Designing a nanobody against a Bacillaceae glutaredoxin family protein

The target is a glutaredoxin family protein from Bacillaceae: MKEIMFYTRTQCPLCLKAKEALLIVQRDMQVSIKEIDIHSSDQLVERFGLMIPVVEYEGKVLQYGQIDPLKLQNQLK

The starting binder is a nanobody, numbered sequentially along its chain: QVQLVESGGGLVQAGGSLRLSCAASGLTGEVLKVGWFRQAPGKEREFVAAINWGDSTDYADSVKGRFTISRDNSKNTQYLQMNSLKPEDTAVYYCAALVRDPYDRNVATQYWGQGTQVTVSS

A model of the two together, with the target as the first chain:
Amino acid sequence: MKEIMFYTRTQCPLCLKAKEALLIVQRDMQVSIKEIDIHSSDQLVERFGLMIPVVEYEGKVLQYGQIDPLKLQNQLK
Amino acid sequence: QVQLVESGGGLVQAGGSLRLSCAASGLTGEVLKVGWFRQAPGKEREFVAAINWGDSTDYADSVKGRFTISRDNSKNTQYLQMNSLKPEDTAVYYCAALVRDPYDRNVATQYWGQGTQVTVSS
Repeated sequence: MKEIMFYTRTQCPLCLKAKEALLIVQRDMQVSIKEIDIHSSDQLVERFGLMIPVVEYEGKVLQYGQIDPLKLQNQLK
Repeated sequence: QVQLVESGGGLVQAGGSLRLSCAASGLTGEVLKVGWFRQAPGKEREFVAAINWGDSTDYADSVKGRFTISRDNSKNTQYLQMNSLKPEDTAVYYCAALVRDPYDRNVATQYWGQGTQVTVSS
């Protein structure tokens, strides 16, 4: 099963929309989502502090900011 | 080479005000987002404020109503106006910018300033 990393924070409207997009992907594909609050680590803030929400798979950022579930399904094939 | 340079930090009495500036140079692509973070001793770096590329603003709850982020795109400079300062606002303040890669529109890089100290005395 493919594991998708989802970098987020609280009080982030775009992050909420990204979560909805990931749930759509998960309905149509066998994927797991690991949701990570970037404030859990200074290293994550340094990497993603302004970029969130971020969807990453196998160390590669697939999308950031506005997440398109159809495009994401295609990127995960 | 993209560089961010902060200025305006210093020592201020509680209730006072400071205005931080962050000037960007060497920009290679579109600036998608700008913002400020801060780190108090012994704590993790936390979000303070940002301007998104739609000009919407976000603030941490702890600073909402007291801090205002703004930018002047003609000078590639962002500002953080800090009013009604409290001792708990004492931290190193870092500016940041998210810049689109000039060769791959799907890639962006986050750049950081070196930080400026803000100390609020009681």

Every structure and outcome here is a computed prediction, and none has been confirmed by experiment.

The first candidate makes the replacement L32I in the binder's CDR1, and the predicted result is essentially unchanged. Leu32 rests against the target's Tyr64, and isoleucine, equally large and nonpolar, does the same. A few hydrogen bonds shift elsewhere, and the starting design remains the baseline.

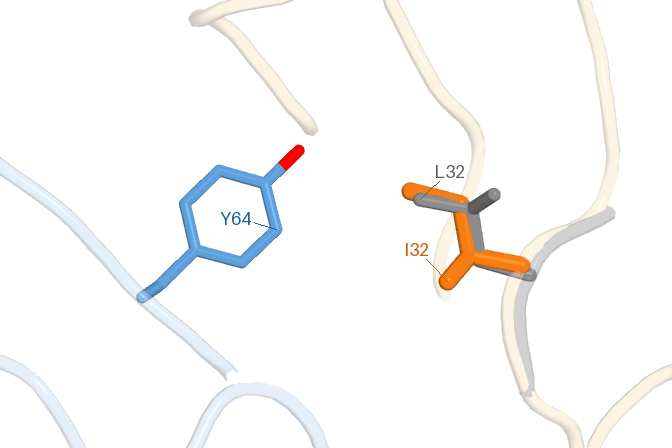
L32I is shown beside the target's Tyr64, with the old side chain in gray, the new one in orange and target residues in blue. Only one of the repeated predictions is pictured each time, with dashes for its possible hydrogen bonds; the description keeps to bonds found in a majority of the models.

Pairing V34F in CDR1 with N106L in CDR3 brings a predicted loss. In the baseline, Val34 just grazes the target's Leu50, while Asn106 lies lightly against its Tyr64 and Lys71. The candidate has no reliable binding arrangement, so its contacts cannot show whether the added bulk or the lost polar group matters more.

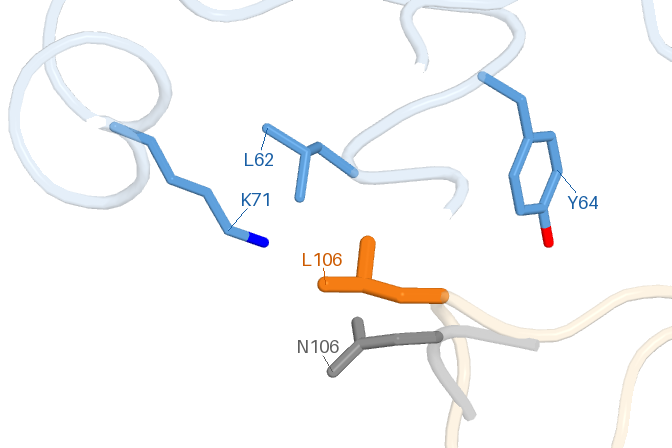
N106L is overlaid on the baseline pose near the target's Leu62, Tyr64 and Lys71.

Next come V107T and Q110I, both in CDR3, for a predicted gain. Position 107 keeps its faint contact with the target's Tyr64. Gln110 donates or accepts hydrogen bonds along the target's backbone at Val45, Glu46, Gly49 and Leu50, and isoleucine gives these up to pack against Phe48, Gly49, Leu50 and Met51. This largely nonpolar patch plausibly welcomes a hydrophobic partner, although the two replacements share the credit. Both enter the baseline.

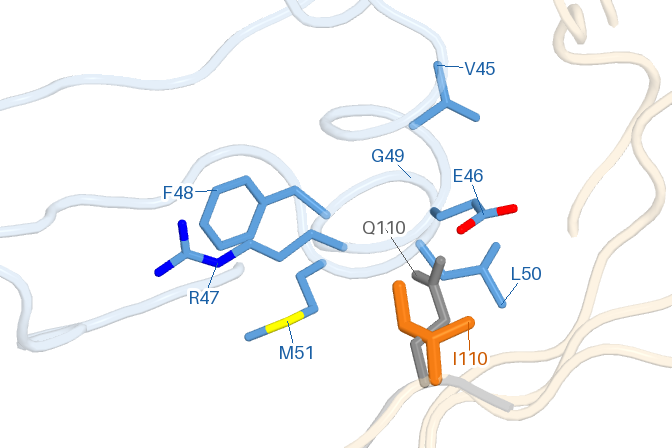
Q110I is shown against the target's stretch from Val45 to Met51.

With G29E in CDR1, the prediction is again a gain. Neither glycine nor glutamate makes lasting contact with the target. Elsewhere, the binder's Arg45 picks up a backbone hydrogen bond to the target's His39, and the binder's Ala108 eases away from Tyr64. These shifts do not clearly explain the result, but Glu29 is carried forward.

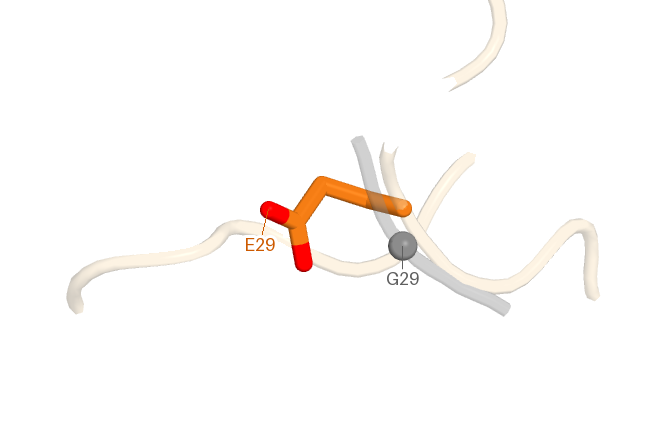
G29E is shown with no target residue close enough to draw.

Two CDR1 replacements, L32S and G35N, produce a large predicted loss. Serine removes most of the side chain that covers the target's Tyr64, and asparagine adds a polar group where Gly35 sits just within reach of the target's Leu50. Either could be disruptive, and the complex cannot be modelled with confidence.

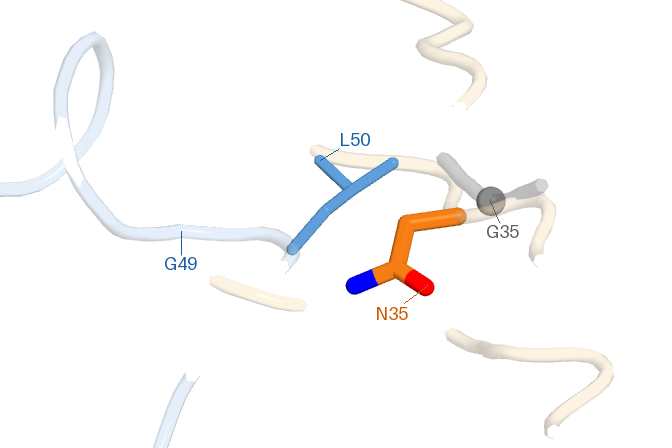
G35N is shown near the target's Gly49 and Leu50.

Combining G35N with I110V also leads to a large predicted loss. Valine offers one carbon less to the target's Phe48, Gly49 and Leu50, and again no dependable pose emerges. Asn35 is common to this candidate and the previous one, which casts suspicion on it without isolating it.

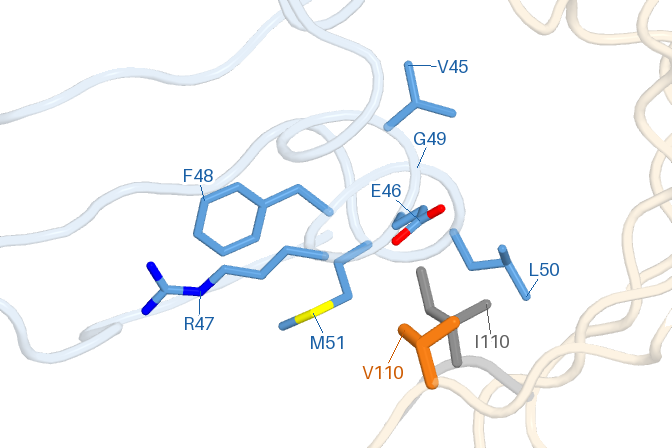
I110V is shown alongside target residues Val45 through Met51.

For D58P in CDR2 together with L98Y in CDR3, the predicted loss is steep. Proline cannot supply the salt bridge that Asp58 forms with the target's Arg9. Tyrosine puts a broad ring and a hydroxyl where Leu98 nestles against the target's Leu50 and Met51. Two established contacts change at once, and the binder's placement becomes uncertain.

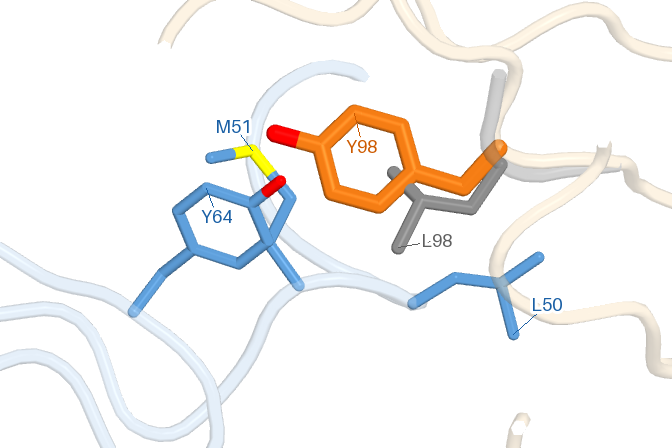
L98Y is superimposed on the baseline pose by the target's Leu50, Met51 and Tyr64.

A108I, alone in CDR3, causes a large predicted loss. Ala108 only brushes the target's Met51 and Tyr64, so a longer hydrophobic side chain might seem a way to tighten the fit. Yet the candidate finds no convincing pose, suggesting that this spot has little room to spare.

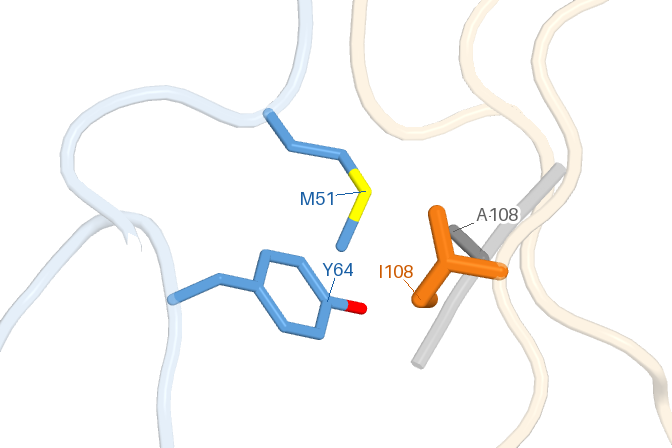
A108I is placed on the baseline pose next to the target's Met51 and Tyr64.

The candidate carrying L32M and I110F suffers a heavy predicted loss. Both positions stay nonpolar, but their shapes change: a flexible chain replaces the leucine on the target's Tyr64, and a rigid ring replaces the isoleucine on its Phe48, Gly49 and Leu50. With no trustworthy structure, neither can be singled out, though hydrophobicity alone appears insufficient.

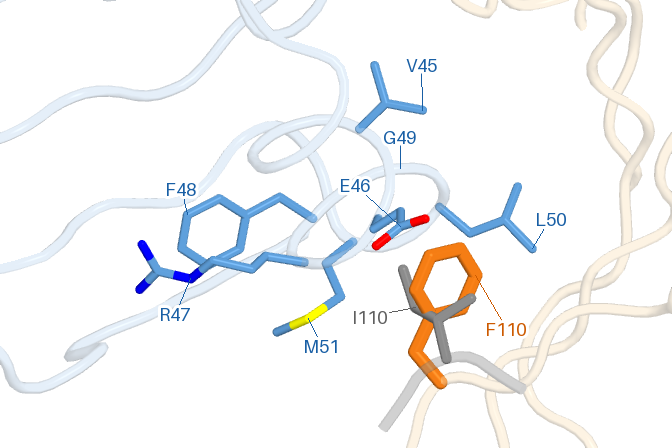
I110F is shown with the target segment spanning Val45 to Met51.

A large predicted loss follows from G35V by itself. Gly35 lies at the edge of contact with the target's Leu50, and with valine there the docking is no longer well defined. Since both Asn35 candidates fare similarly, the position probably needs glycine's minimal size or its backbone freedom.

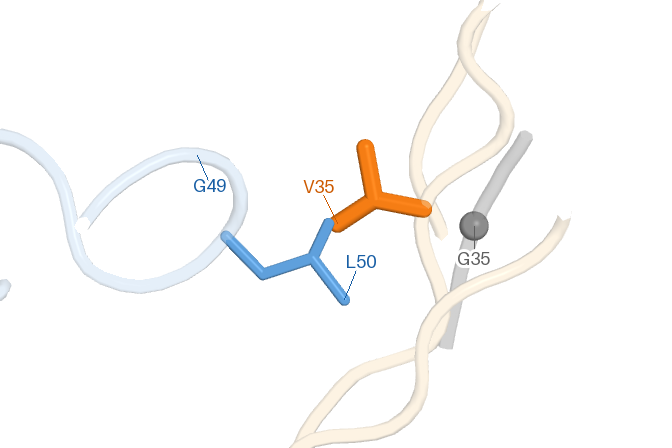
G35V is laid over the baseline pose beside the target's Gly49 and Leu50.

Putting L32W together with T107N gives a predicted loss. Tryptophan does not keep leucine's hold on the target's Tyr64, and asparagine gives up threonine's light contacts with Met51, Val61 and Tyr64. The binder's Arg105 and Asn106 form new hydrogen bonds to the target's Tyr64 and Leu62, respectively, while its Arg45 loses the one to His39. The new bonds apparently do not make up for what is lost.

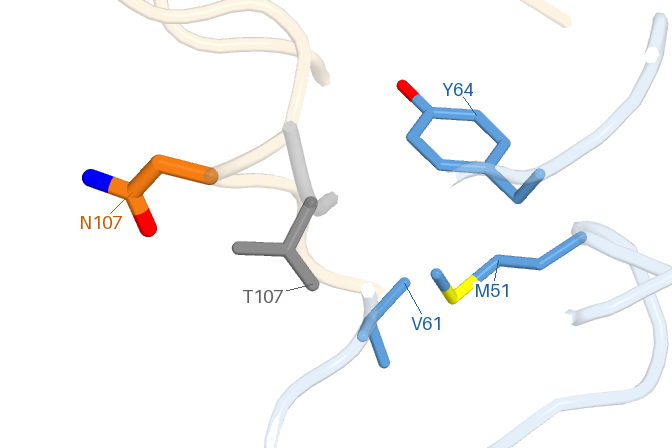
T107N is shown near the target's Met51, Val61 and Tyr64.

The neighboring replacements T107S and A108K result in a large predicted loss. Ser107 has no persistent contact with the target, while Lys108 packs on its Tyr64 more fully than alanine does. Across the interface, hydrogen bonds rearrange and the binder's Arg45 loses its salt bridge and packing with the target's Asp42. The long lysine may nudge the whole binder out of position, though the serine could contribute too.

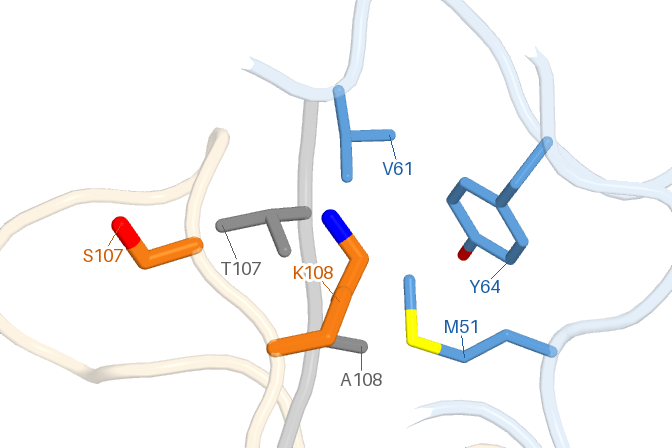
A108K and T107S are shown with the target's Met51, Val61 and Tyr64.

With L32Y and L98F, the predicted loss is severe. Aromatic rings replace two leucines, one facing the target's Tyr64 and the other its Leu50 and Met51, and no credible complex is obtained. Every candidate with a ring at either position has lost ground, which hints at a preference for aliphatic side chains, but each has carried a second replacement.

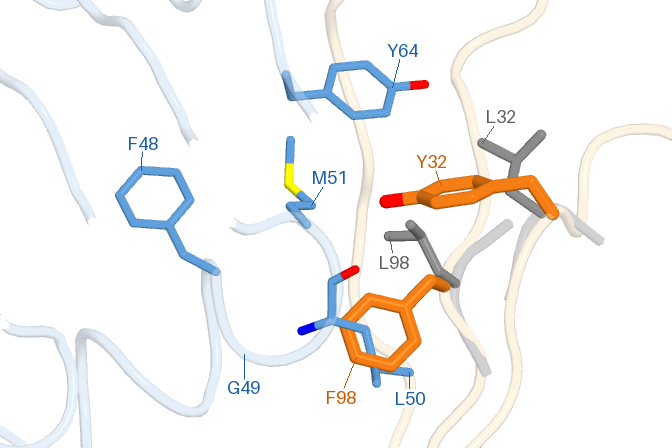
L98F and L32Y are overlaid on the baseline pose among the target's Phe48, Gly49, Leu50, Met51 and Tyr64.

T107I plus I110V comes out as a predicted loss. Ile107 makes no stable contact, and Val110 reaches only the target's Leu50, letting go of Phe48 and Gly49. The binder's Ala108 settles onto Tyr64, while its Arg45 stops packing against the target's Glu46. Valine looks too short for its patch, although the change at 107 may also be responsible.

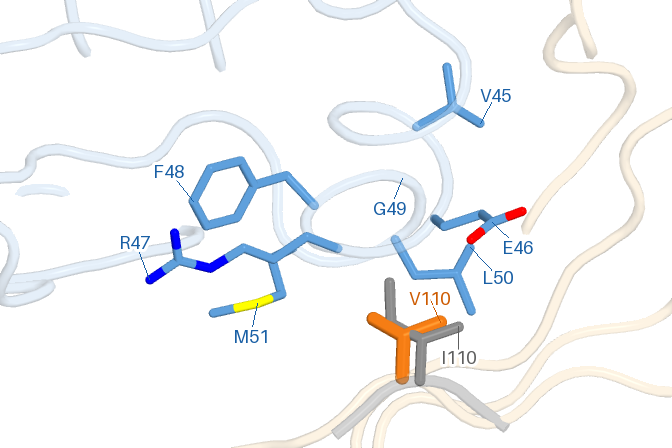
I110V is shown facing the target's residues from Val45 to Met51.

The single replacement I110M yields a predicted gain. Methionine keeps the packing on the target's Gly49 and Leu50 and exchanges Phe48 for Glu46. Its unbranched, flexible, nonpolar chain may follow this helical surface more comfortably than isoleucine does. Met110 joins the baseline.

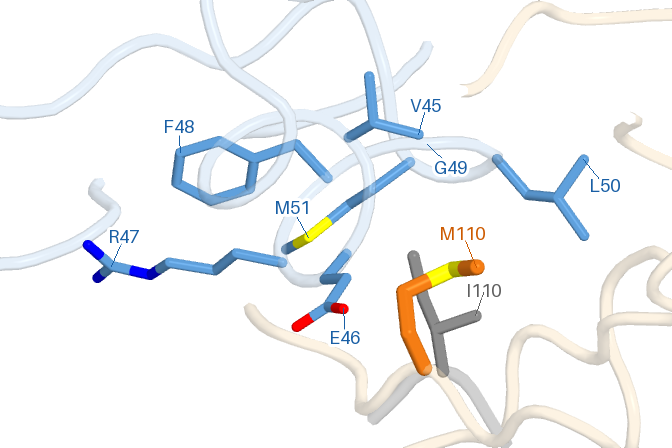
I110M is shown along the target's Val45 to Met51 segment.

Changing the same position by M110L incurs a large predicted loss. Leucine still covers the target's Gly49 and Leu50 but misses Glu46. The binder's Glu44 also gains a hydrogen bond to the backbone of the target's Asp42, with their two negative charges close together. Leucine's fork may fit poorly here, though these modest changes do not fully account for the size of the loss.

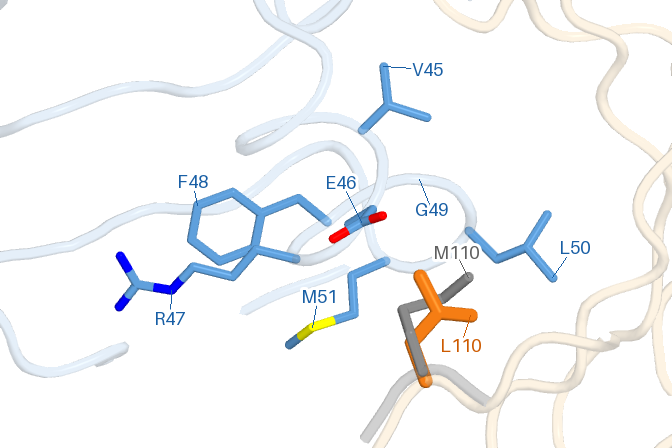
M110L is shown next to target residues Val45 through Met51.

Together, N52D in CDR2 and R105P in CDR3 deliver a predicted gain. Position 52 has no consistent contact before or after, and Pro105 just reaches the target's Tyr64, which Arg105 does not. Proline might steady the loop, and the pair makes the binder more negative, but the contacts establish neither explanation. Both replacements pass into the baseline.

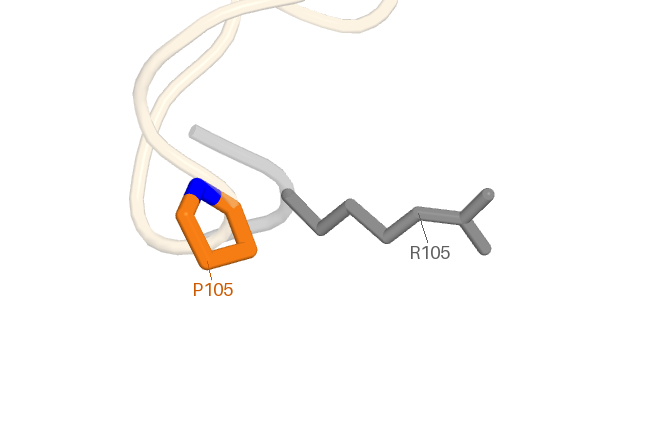
R105P is shown without any target residue near enough to appear.

A96S in CDR3 leaves the prediction about level. Ala96 packs against the target's Leu50, and the similarly small but polar serine touches it more lightly. The hydroxyl seems tolerated without adding anything, so alanine stays.

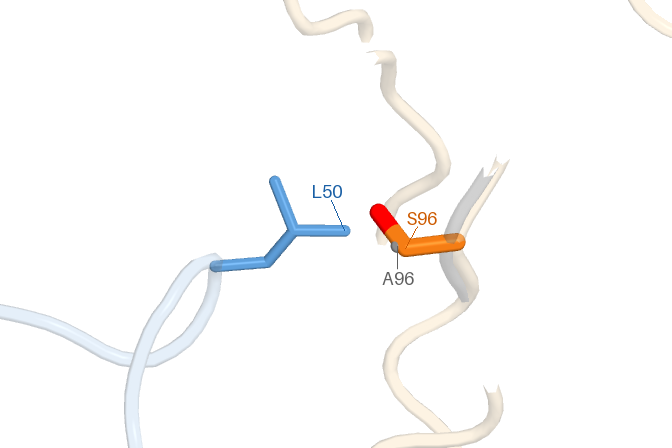
A96S is shown beside the target's Leu50.

The best design carries G29E, N52D, R105P, V107T and Q110M. It shows a large predicted gain over the start and has a confidently modelled interface.

Its sequence is: QVQLVESGGGLVQAGGSLRLSCAASGLTEEVLKVGWFRQAPGKEREFVAAIDWGDSTDYADSVKGRFTISRDNSKNTQYLQMNSLKPEDTAVYYCAALVRDPYDPNTATMYWGQGTQVTVSS

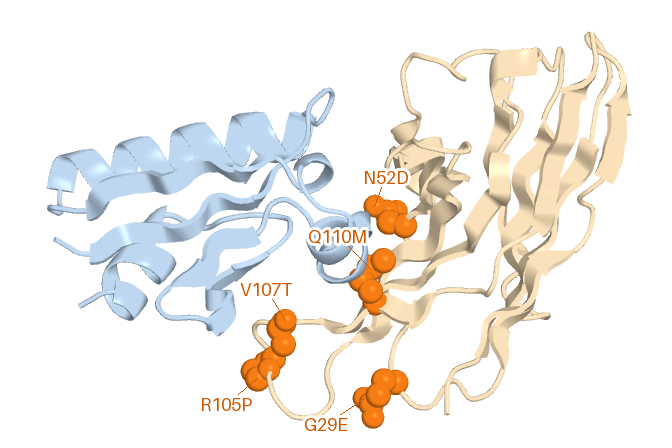
The final complex is shown with the target in pale blue, the binder in pale orange and the side chains that differ from the start as orange spheres.

The predictions favor a binder that surrounds the target's Leu50 and its helical neighbors Val45, Gly49 and Met51 with closely fitting, mostly nonpolar side chains. The binder's Lys33, Phe37, Ala96, Leu98, Met110 and Trp112 provide that cover, with methionine the best residue tried at 110. Along the target's strand, the binder's Leu32 and Ala108 meet Tyr64, Thr107 meets Val61, and Asn106 meets Leu62. Position 32 accepts leucine or isoleucine, and position 96 alanine or serine.

Around this core, the favored design keeps complementary polar partners: the binder's Arg45 for the target's Asp42 and Glu46, Asp58 for its Arg9, and Asp61 for its Gln11, though none was varied alone. Glu29, Asp52 and Pro105 accompany predicted gains for reasons that remain unclear. The clearest things to avoid are a side chain at 35, extra bulk at 108 and leucine at 110. Aromatic rings at 32, 98 or 110 and valine at 110 also look unfavorable, on the weaker evidence of paired replacements.